# A nanobody against a Rhizopus SAM domain-containing protein

The starting design is a 121-residue nanobody that lays CDR2 and CDR3 across a helical face of a SAM domain-containing protein from Rhizopus, with its framework against the target's N-terminal stretch.

Target: MEEEFCCNCDSYSKHYEFEGKKQIEVFLDIHDLSQYYDTFINEGFDRILSLLDITESDLISLNVKRGHRRLLQRAIATVRGVPVSTPIIILPY

Starting nanobody: QVQLVESGGGLVQAGGSLRLSCAASGRTSSNYARGWFRQAPGKEREFVAVVLRNRGSADYAHSVKGRFTISRDNAKNTVYLQMNSLKPEDTAVYYCAVLGFRGVQLGPQYWGQGTQVTVSS

The two are predicted to dock like this:
């Protein structure tokens, strides 16, 4: 007896795959960071994989506001499996 | 944890319309991208529509574009699917979903229980 709840989240048709830009748009929307969509796309952060390695220095150069940088960095840590109870480390450079 | 409850399904003649609703319950301060999928008998569950939280940005499967409209009411944590010009091939169980990331992959994270839509010719 197969369960349809999340256990089979990959059992849907793959004929519709979200493009990288759409994945970035959804990711930013989930975290209320949609204002940075054009900035990220224009700088080539158009794949989630690329976004995972974005640095504090990158974000400063892209004029992402300090509080928004922390929110994004937490969101990325969550994608990497870091529990919310684990503080994120922000390198000064 | 999120619970999703669909409603509004039923039997309708071809060319008719139905409006599906999907109410979410759970923590109310966070919203996710919300979507509709459907599963016809003997077929895989397929994407129908997605709506983003901010600005109502939406996307649709090619087979429903122009006929279906997804919308959301953030105050009620409810997503709607307005289905117009229904065809017999739209017959399916319709599931609402919360979309998120499993690693780098965007996809459904939670499903509702589904609501049956039957379009007779």
């Amino acid at each position: 007896m197969e369960e349809e709840f999340c256990c089979n989240c990959d059992s849907y048709s793959k004929h519709y795959e979200f493009e990288g830009k759409k994945q970035i748009e959804v990711f930013l929307d989930i975290h209320d960071l949609s204002q940075y969509y054009d900035t990220f796309i224009n700088e080539g952060f158009d794949r989630i994989l690329s976004l995972l390695d974005i640095t504090e220095s990158d974000l400063i150069s892209l004029n992402v506001k300090r509080g928004h940088r922390r929110l994004l960095q937490r969101a990325i840590a969550t994608v990497r499996g870091v529990p919310v109870s684990t503080p994120i480390i922000i390198l000064p450079y | 944890q999120v619970q999703l409850v669909e409603s509004g399904g039923g039997l309708v003649q071809a060319g008719g319309s139905l409006r599906l609703s999907c109410a979410a319950s759970g923590r109310t301060s966070s919203n996710y991208a919300r979507g509709w999928f459907r599963q016809a008998p003997g077929k895989e569950r397929e994407f129908v529509a997605v709506v983003l939280r901010n600005r109502g940005s939406a996307d649709y499967a090619h087979s429903v574009k122009g006929r279906f409209t997804i919308s959301r009411d953030n105050a009620k944590n409810t997503v709607y699917l307005q289905m117009n010009s229904l065809k017999p091939e739209d017959t399916a169980v319709y599931y609402c979903a919360v979309l998120g990331f499993r690693g780098v992959q965007l996809g459904p994270q939670y499903w509702g229980q589904g609501t049956q839509v039957t379009v007779s010719s």

Numbering is sequential along each chain, not by an antibody scheme. In CDR3, Phe101 and Leu106 cover a largely hydrophobic patch around target Phe18, Val26 and Ile30, while CDR2 meets an acidic edge formed by target Glu25, Asp29 and Asp32. All structures and outcomes here come from computational prediction, not from an assay.

## The acidic edge and the hydrophobic patch

The first mutant is Arg53→Asn + Arg102→Ser + Val104→Ile + Leu106→Met. Arg53 forms a salt bridge with target Asp32, and Arg102 grazes Cys6 and Cys9. Val104 rests on target Ile48 and Leu49, and Leu106 on Phe18, Gln23 and Val26. This form is predicted to grip the target far less tightly. No reliable pose emerges, so contacts cannot explain the loss.

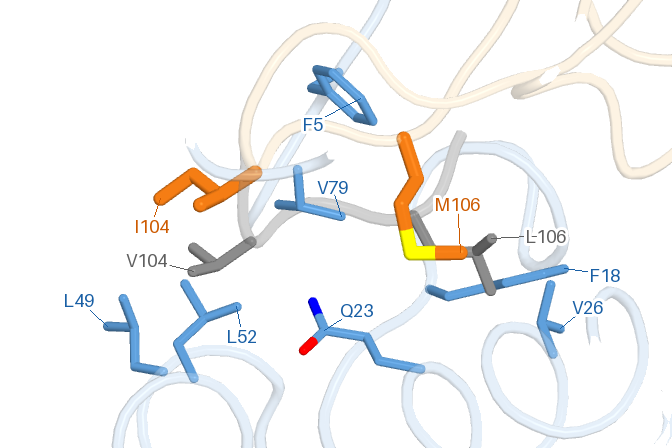
Leu106→Met and Val104→Ile, with old side chains gray, new ones orange, and target residues including Phe18, Val26 and Leu49 blue. Each close-up shows one of several predicted models, with close polar atoms joined by dashes; only those that persist from model to model count as bonds in the text.

Next comes Leu52→Val + Arg53→Leu + Phe101→His + Pro108→Met. Binder Leu52 lies against target Glu25, Val26 and Asp29, beside the Arg53 salt bridge. Phe101 spans target Gln23, Val26, Phe27, Ile30 and Ile48, and Pro108 touches Tyr12. The set makes modelled binding far worse, with no dependable placement. A polar histidine on the hydrophobic patch is one plausible cause.

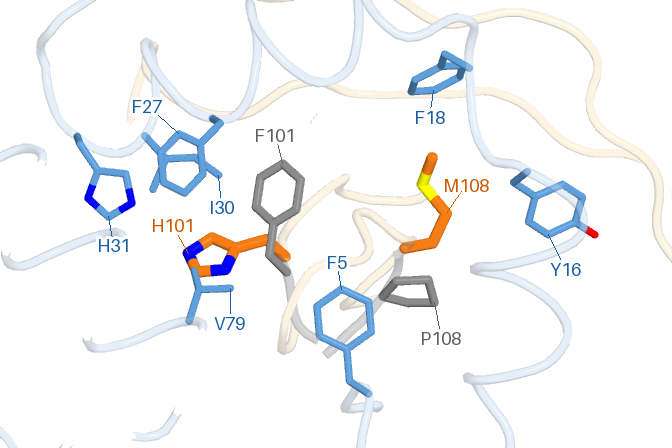
Phe101→His and Pro108→Met, with target residues including Phe18, Phe27 and Ile30.

In Tyr32→Asn + Asn54→Ser + Leu99→Phe + Gln109→Leu, the old Asn54 hydrogen-bonds to target Asp29 and Asp32, and Leu99 leans on Phe18. Tyr32 only brushes target Ile30, as Gln109 does Cys6 and Cys9. Predicted binding is improved, and this becomes the baseline. Ser54 bonds to target Asp29 and Ser34, Phe99 stays on Phe18, and binder Trp111 gains Cys6 and Cys9. Aromatic packing by Phe99 may help, though no substitution is isolated.

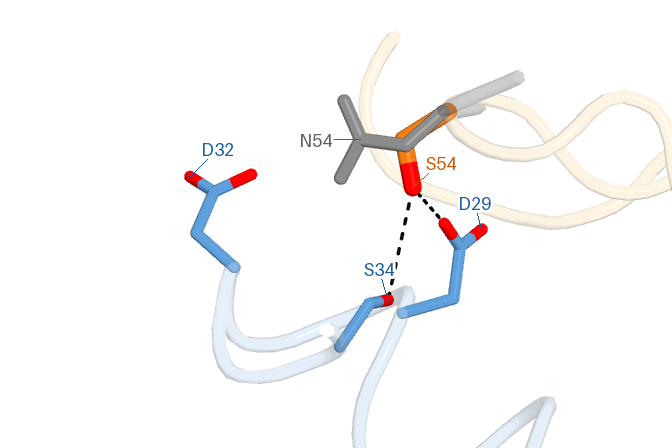
Asn54→Ser beside target Asp29, Asp32 and Ser34.

Phe101→Leu + Pro108→Arg replaces the ring on the hydrophobic patch and the proline on target Tyr12. With this pair, the binder appears in the model to bind far less tightly. The pose moves, Leu101 keeps only target Ile30, and Arg108 finds no stable partner. Leucine probably cannot cover the surface that the ring does, although the arginine may contribute.

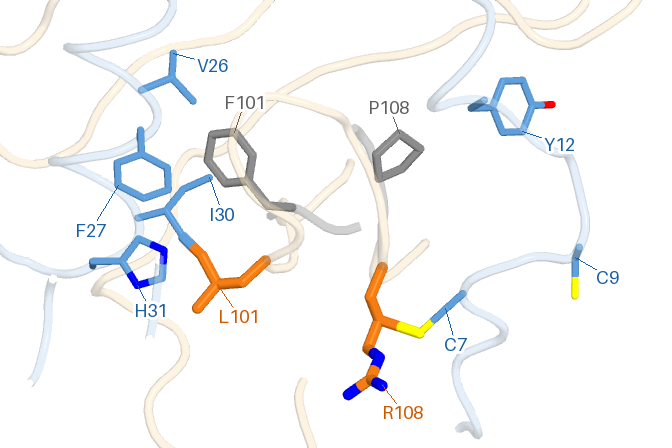
Phe101→Leu and Pro108→Arg, with target Tyr12, Val26, Phe27 and Ile30.

Gly100→Ser + Arg102→Leu changes the neighbours of Phe101, which only skim target Ile30 and Cys9, respectively. The calculation suggests much poorer binding. Neither new residue holds a contact, and the shifted binder loses the backbone hydrogen bond from its Arg45 to target Ser13. Perhaps the loop needs glycine's conformational freedom.

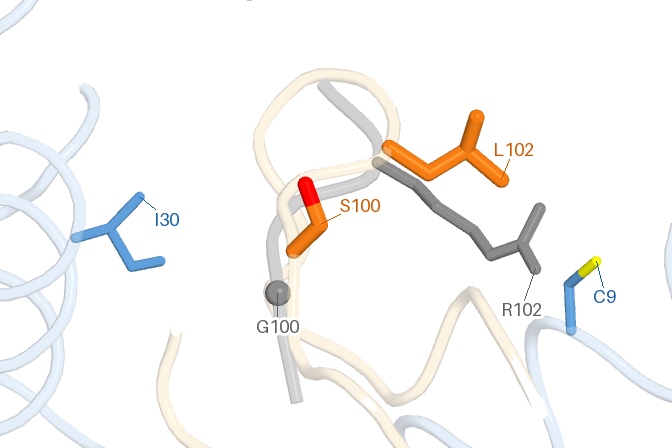
Arg102→Leu and Gly100→Ser, with target Cys9 and Ile30.

Arg53→Asn + Val104→Thr replaces the arginine that engages target Asp29 and Asp32 and the valine on Ile48. This form is predicted to grip more tightly, and both substitutions are carried forward. Asn53 hydrogen-bonds to target Glu25 and lies against Asp29, Thr104 keeps Ile48, and binder Asn32 gains a bond to Asp29. The salt bridge thus seems dispensable, and Asn53 alone is unlikely to explain the first mutant's loss.

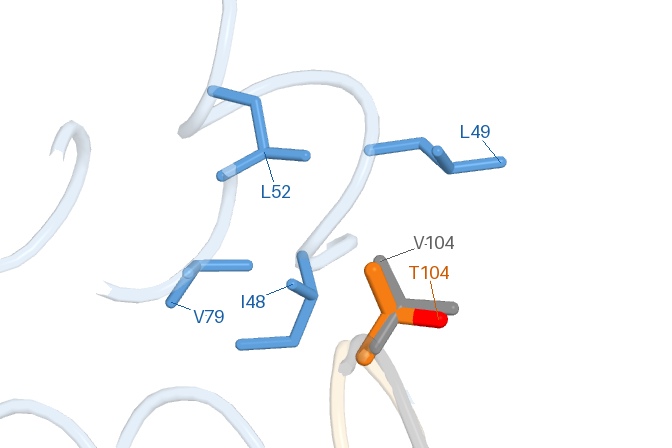
Val104→Thr among target Ile48, Leu49, Leu52 and Val79.

## Around target Phe18

In Val50→Pro + Ser57→Gln + Phe99→Ser + Gly103→Arg, both Val50 and Phe99 start against target Phe18, while Ser57 bonds to Glu25 and Gly103 grazes Val79. These changes make computed binding far worse. In an altered pose, Pro50 and Ser99 leave Phe18, and Gln57 and Arg103 make only glancing contact. Uncovering the target's ring is a likely cost, and proline may also distort the binder's strand.

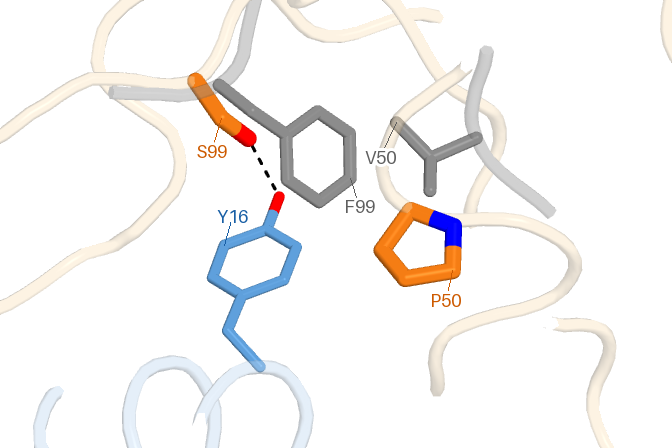
Val50→Pro and Phe99→Ser near target Tyr16, with the old binder laid onto the new pose.

Ser57→Asp + Thr104→Phe + Leu106→Val + Pro108→Thr alters, in order, the contacts with target Glu25, Ile48, the Phe18–Gln23–Val26 cluster and Tyr12. Predicted binding is severely impaired, and the model settles on no trustworthy pose. Repulsion between Asp57 and target Glu25 is a reasonable suspicion, but there are no contacts to test it against.

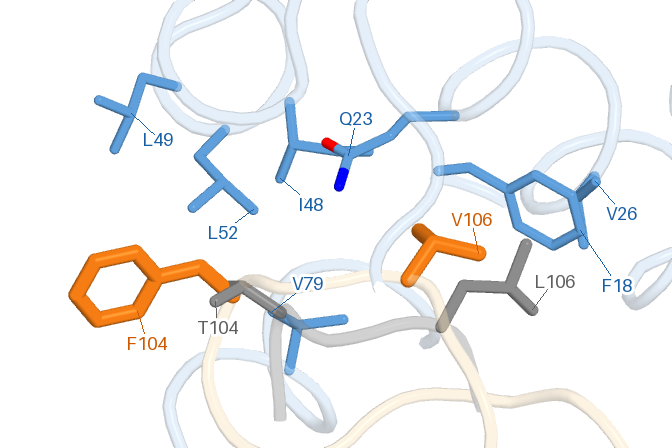
Leu106→Val and Thr104→Phe, with target Phe18, Gln23, Val26 and Ile48.

Now take Ala33→Pro + Ala58→Thr + Leu106→Ile + Gly107→Ala. Ala33 touches target Val26, Ala58 skims Lys22, Leu106 covers Phe18, Gln23 and Val26, and Gly107 has no steady partner. The modelled binder appears to bind more tightly and becomes the baseline. Pro33 reaches both target Phe18 and Val26, and Ile106 keeps the packing but loses a backbone bond to Gln23. Thr58 and Ala107 add no contacts. The pose shifts, bringing binder Val50 onto target Tyr16 and releasing framework contacts with Tyr12. Fuller enclosure of Phe18 may explain the gain, though the credit belongs to the set.

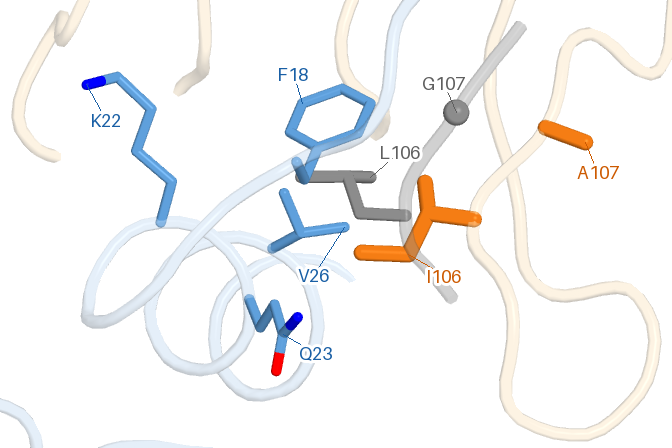
Leu106→Ile and Gly107→Ala, with target Phe18, Lys22, Gln23 and Val26.

## Target Tyr16 and the helix face

In Thr58→Arg + Asp59→Phe + Phe101→Tyr + Thr104→Val, Thr58 starts near target Lys22, Asp59 hydrogen-bonds to Tyr16, Phe101 fills the hydrophobic patch, and Thr104 touches Val79. The prediction points to much poorer binding. The binder moves, with Phe59 on target Phe18 and Lys22, and Tyr101 bonding to His31 while giving up Val26, Ile30 and Ile48. The new contacts probably fail to repay the lost packing and the Tyr16 bond.

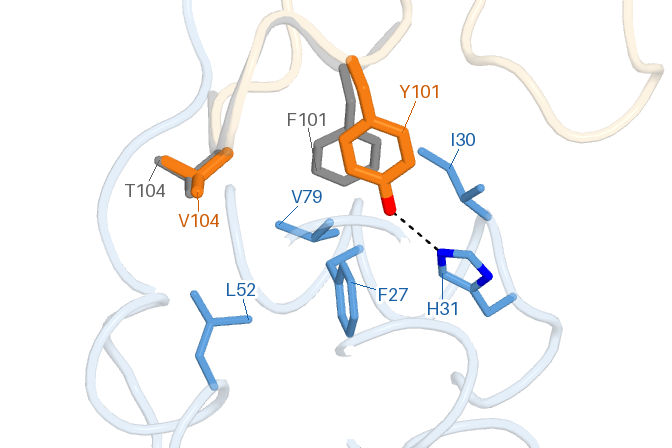
Phe101→Tyr and Thr104→Val near target Phe27, His31 and Val79, with the old binder laid onto the new pose.

Asn32→Met + Ser57→Tyr + Asp59→Val + Ile106→Val changes a residue on target Ile30, the hydrogen-bonding partners of Glu25 and Tyr16, and the isoleucine over Phe18. This form is expected to grip far less tightly. Val106 retains its partners in a shifted pose, but Tyr57 turns to target Lys22, and Met32 and Val59 hardly engage. Losing both hydrogen bonds seems the likeliest cause.

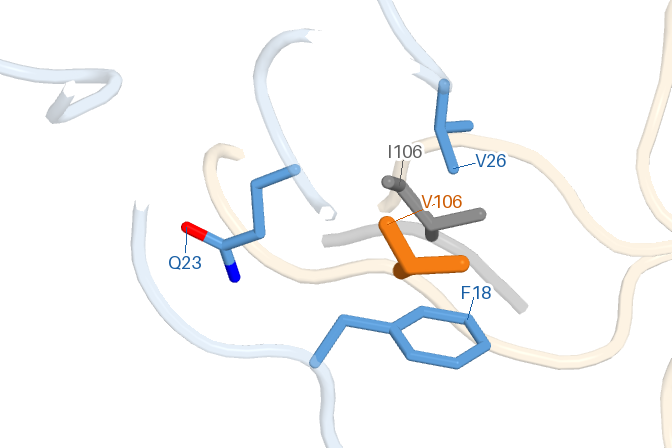
Ile106→Val against target Phe18, Gln23 and Val26.

Leu52→Ile + Phe99→Asp concerns two binder residues on target Phe18, with the leucine also reaching Lys22, Glu25 and Val26. The pair makes predicted binding far worse. As the binder moves, Ile52 slides to target Val26, Asp29 and Ile30, Asp99 holds nothing, and Pro33 also leaves Phe18. A carboxylate is presumably a poor neighbour for that ring, though isoleucine's branching may matter too.

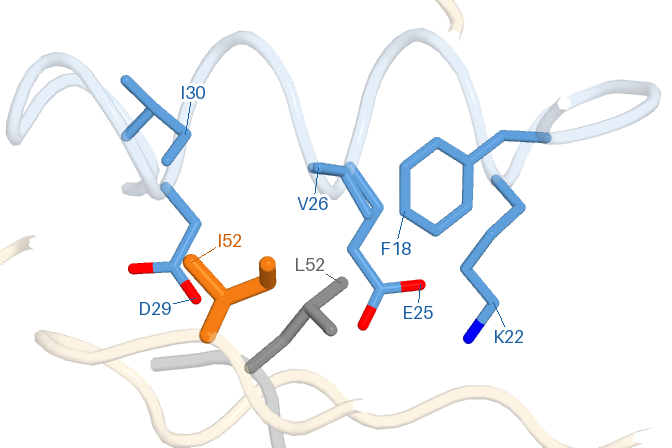
Leu52→Ile, with target Phe18, Lys22, Val26, Asp29 and Ile30.

Leu52→Asn + Thr58→Leu + Phe101→Glu + Thr104→His replaces the same leucine, the threonine skimming target Lys22, the ring on the hydrophobic patch and the threonine on Val79. Computed binding is badly impaired, and no pose can be trusted. Burying an amide and a charge where hydrocarbon used to sit would probably be expensive.

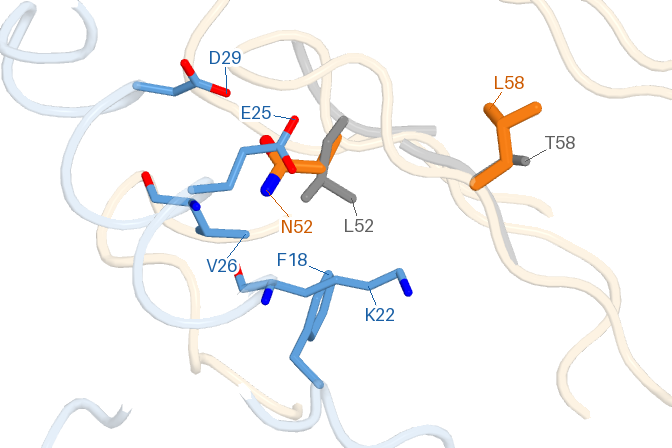
Leu52→Asn and Thr58→Leu near target Phe18, Lys22 and Glu25, with the mutant laid onto the earlier design's pose.

## CDR1 and CDR2 along the helix

Asn32→Pro + Leu52→Phe alters the CDR1 contact with target Ile30 and the leucine lying between Phe18 and Glu25. In the model, this binder appears to bind far less tightly. Phe52 keeps the leucine's partners and adds target Asp29, but Pro32 makes only faint contact, and the shifted binder loses Pro33 on Phe18 and Val50 on Tyr16. Either the larger ring or the stiffer backbone could be displacing its neighbours.

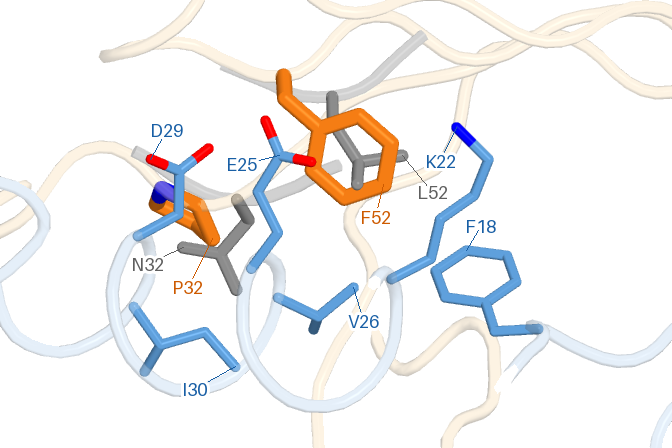
Leu52→Phe and Asn32→Pro, with target Phe18, Glu25, Asp29 and Ile30.

In Asn31→Tyr + Arg55→Asp + Ser57→Glu + Phe99→Tyr, Asn31 starts bonded to the backbone of target Asp29. Arg55 forms a salt bridge with target Asp38, Ser57 bonds to Glu25, and Phe99 rests on Phe18. The calculation suggests much poorer binding. In the new pose Tyr31 bonds to target Asp32 and Tyr99 keeps Phe18, but Asp55 disengages, and Glu57 pairs with Lys22 while sitting close to Glu25. Extra negative charge probably suits this acidic edge poorly.

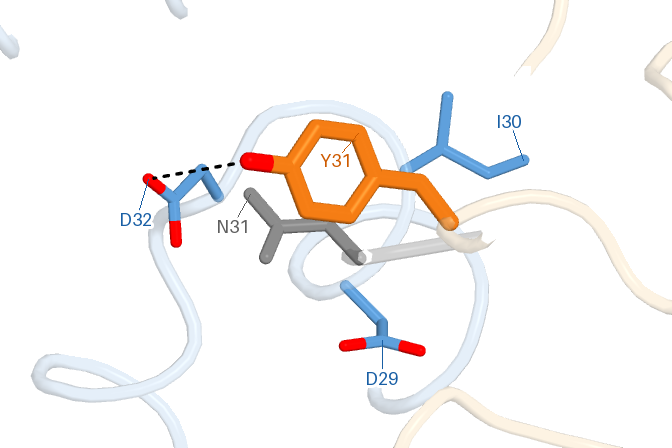
Asn31→Tyr beside target Asp29, Ile30 and Asp32.

Asn53→Lys + Ala107→Leu changes a residue that lies against target Asp29, bonding to it through the backbone, and another with no lasting contact. This form is predicted to grip about as tightly, so the baseline stays. Lys53 keeps the backbone bond and Leu107 remains free. A main-chain interaction plausibly leaves some latitude in the side chain.

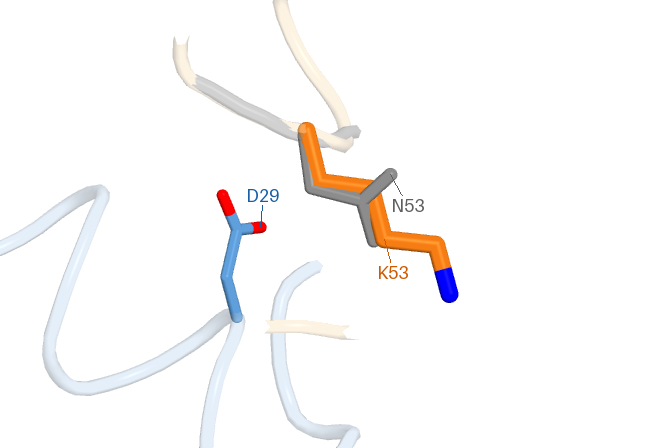
Asn53→Lys beside target Asp29.

In Val50→Gly + Asp59→Pro + Phe99→Arg + Gly103→Gln, the first three residues together hold target Tyr16 and Phe18, while Gly103 brushes Val79. The substitutions make modelled binding far worse. With no credible pose the cause is uncertain, but dismantling the seat for both target rings is a natural explanation.

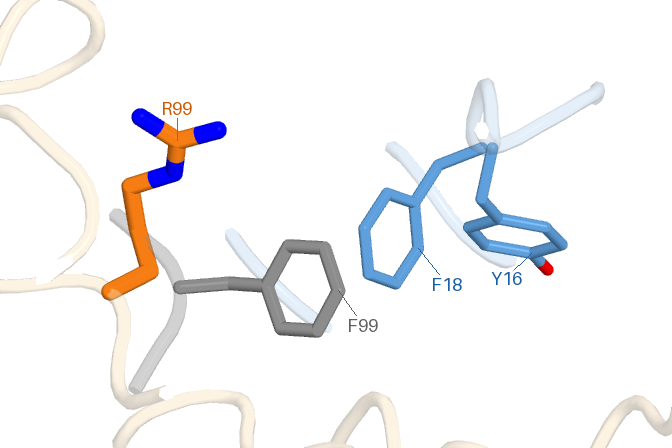
Phe99→Arg near target Tyr16 and Phe18, with the mutant laid onto the earlier design's pose.

## The whole interface

The best design carries Tyr32→Asn + Ala33→Pro + Arg53→Asn + Asn54→Ser + Ala58→Thr + Leu99→Phe + Val104→Thr + Leu106→Ile + Gly107→Ala + Gln109→Leu. It is predicted to bind far better than the start, with a confidently modelled interface.

Final nanobody: QVQLVESGGGLVQAGGSLRLSCAASGRTSSNNPRGWFRQAPGKEREFVAVVLNSRGSTDYAHSVKGRFTISRDNAKNTVYLQMNSLKPEDTAVYYCAVFGFRGTQIAPLYWGQGTQVTVSS

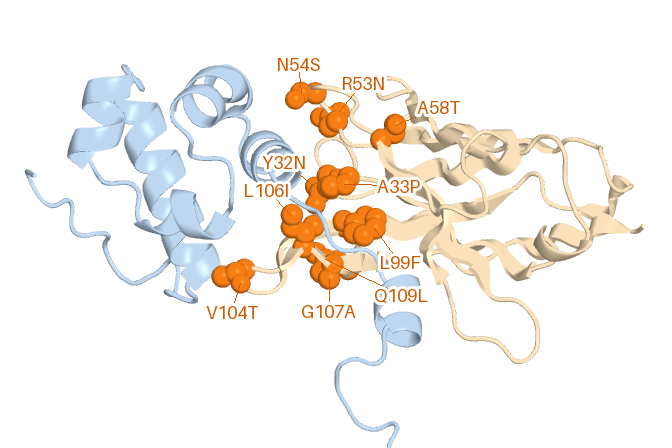
The final complex, with the target pale blue, the binder pale orange, and side chains that differ from the start as orange spheres.

The predictions favor a closely fitted hydrophobic centre. Binder Phe101 covers target Val26, Phe27, Ile30, Ile48 and Val79, while binder Pro33, Val50, Leu52, Phe99 and Ile106 surround target Phe18. Phenylalanine at 101 and leucine at 52 look worth keeping: every mutant replacing either fares far worse, though always with other substitutions present. Position 99 appears to want a large nonpolar side chain.

Around that centre, they favor small hydrogen-bonding residues: binder Asn31, Asn53 and Ser54 at target Asp29, Ser57 at Glu25, and Asp59 at Tyr16. Binder Arg55 supplies a positive charge for target Asp38, and a compact threonine at 104 suits the rim by target Val79. Binder positions 53 and 107 allow some variation.

They disfavor mutants that put charged or small polar residues in the hydrophobic centre, acids at binder positions 55 and 57, or bulky groups in place of the small hydrogen-bonding ones. Even a side chain that gains contacts deserves caution if the binder's hold on target Tyr16 and Phe18 loosens around it.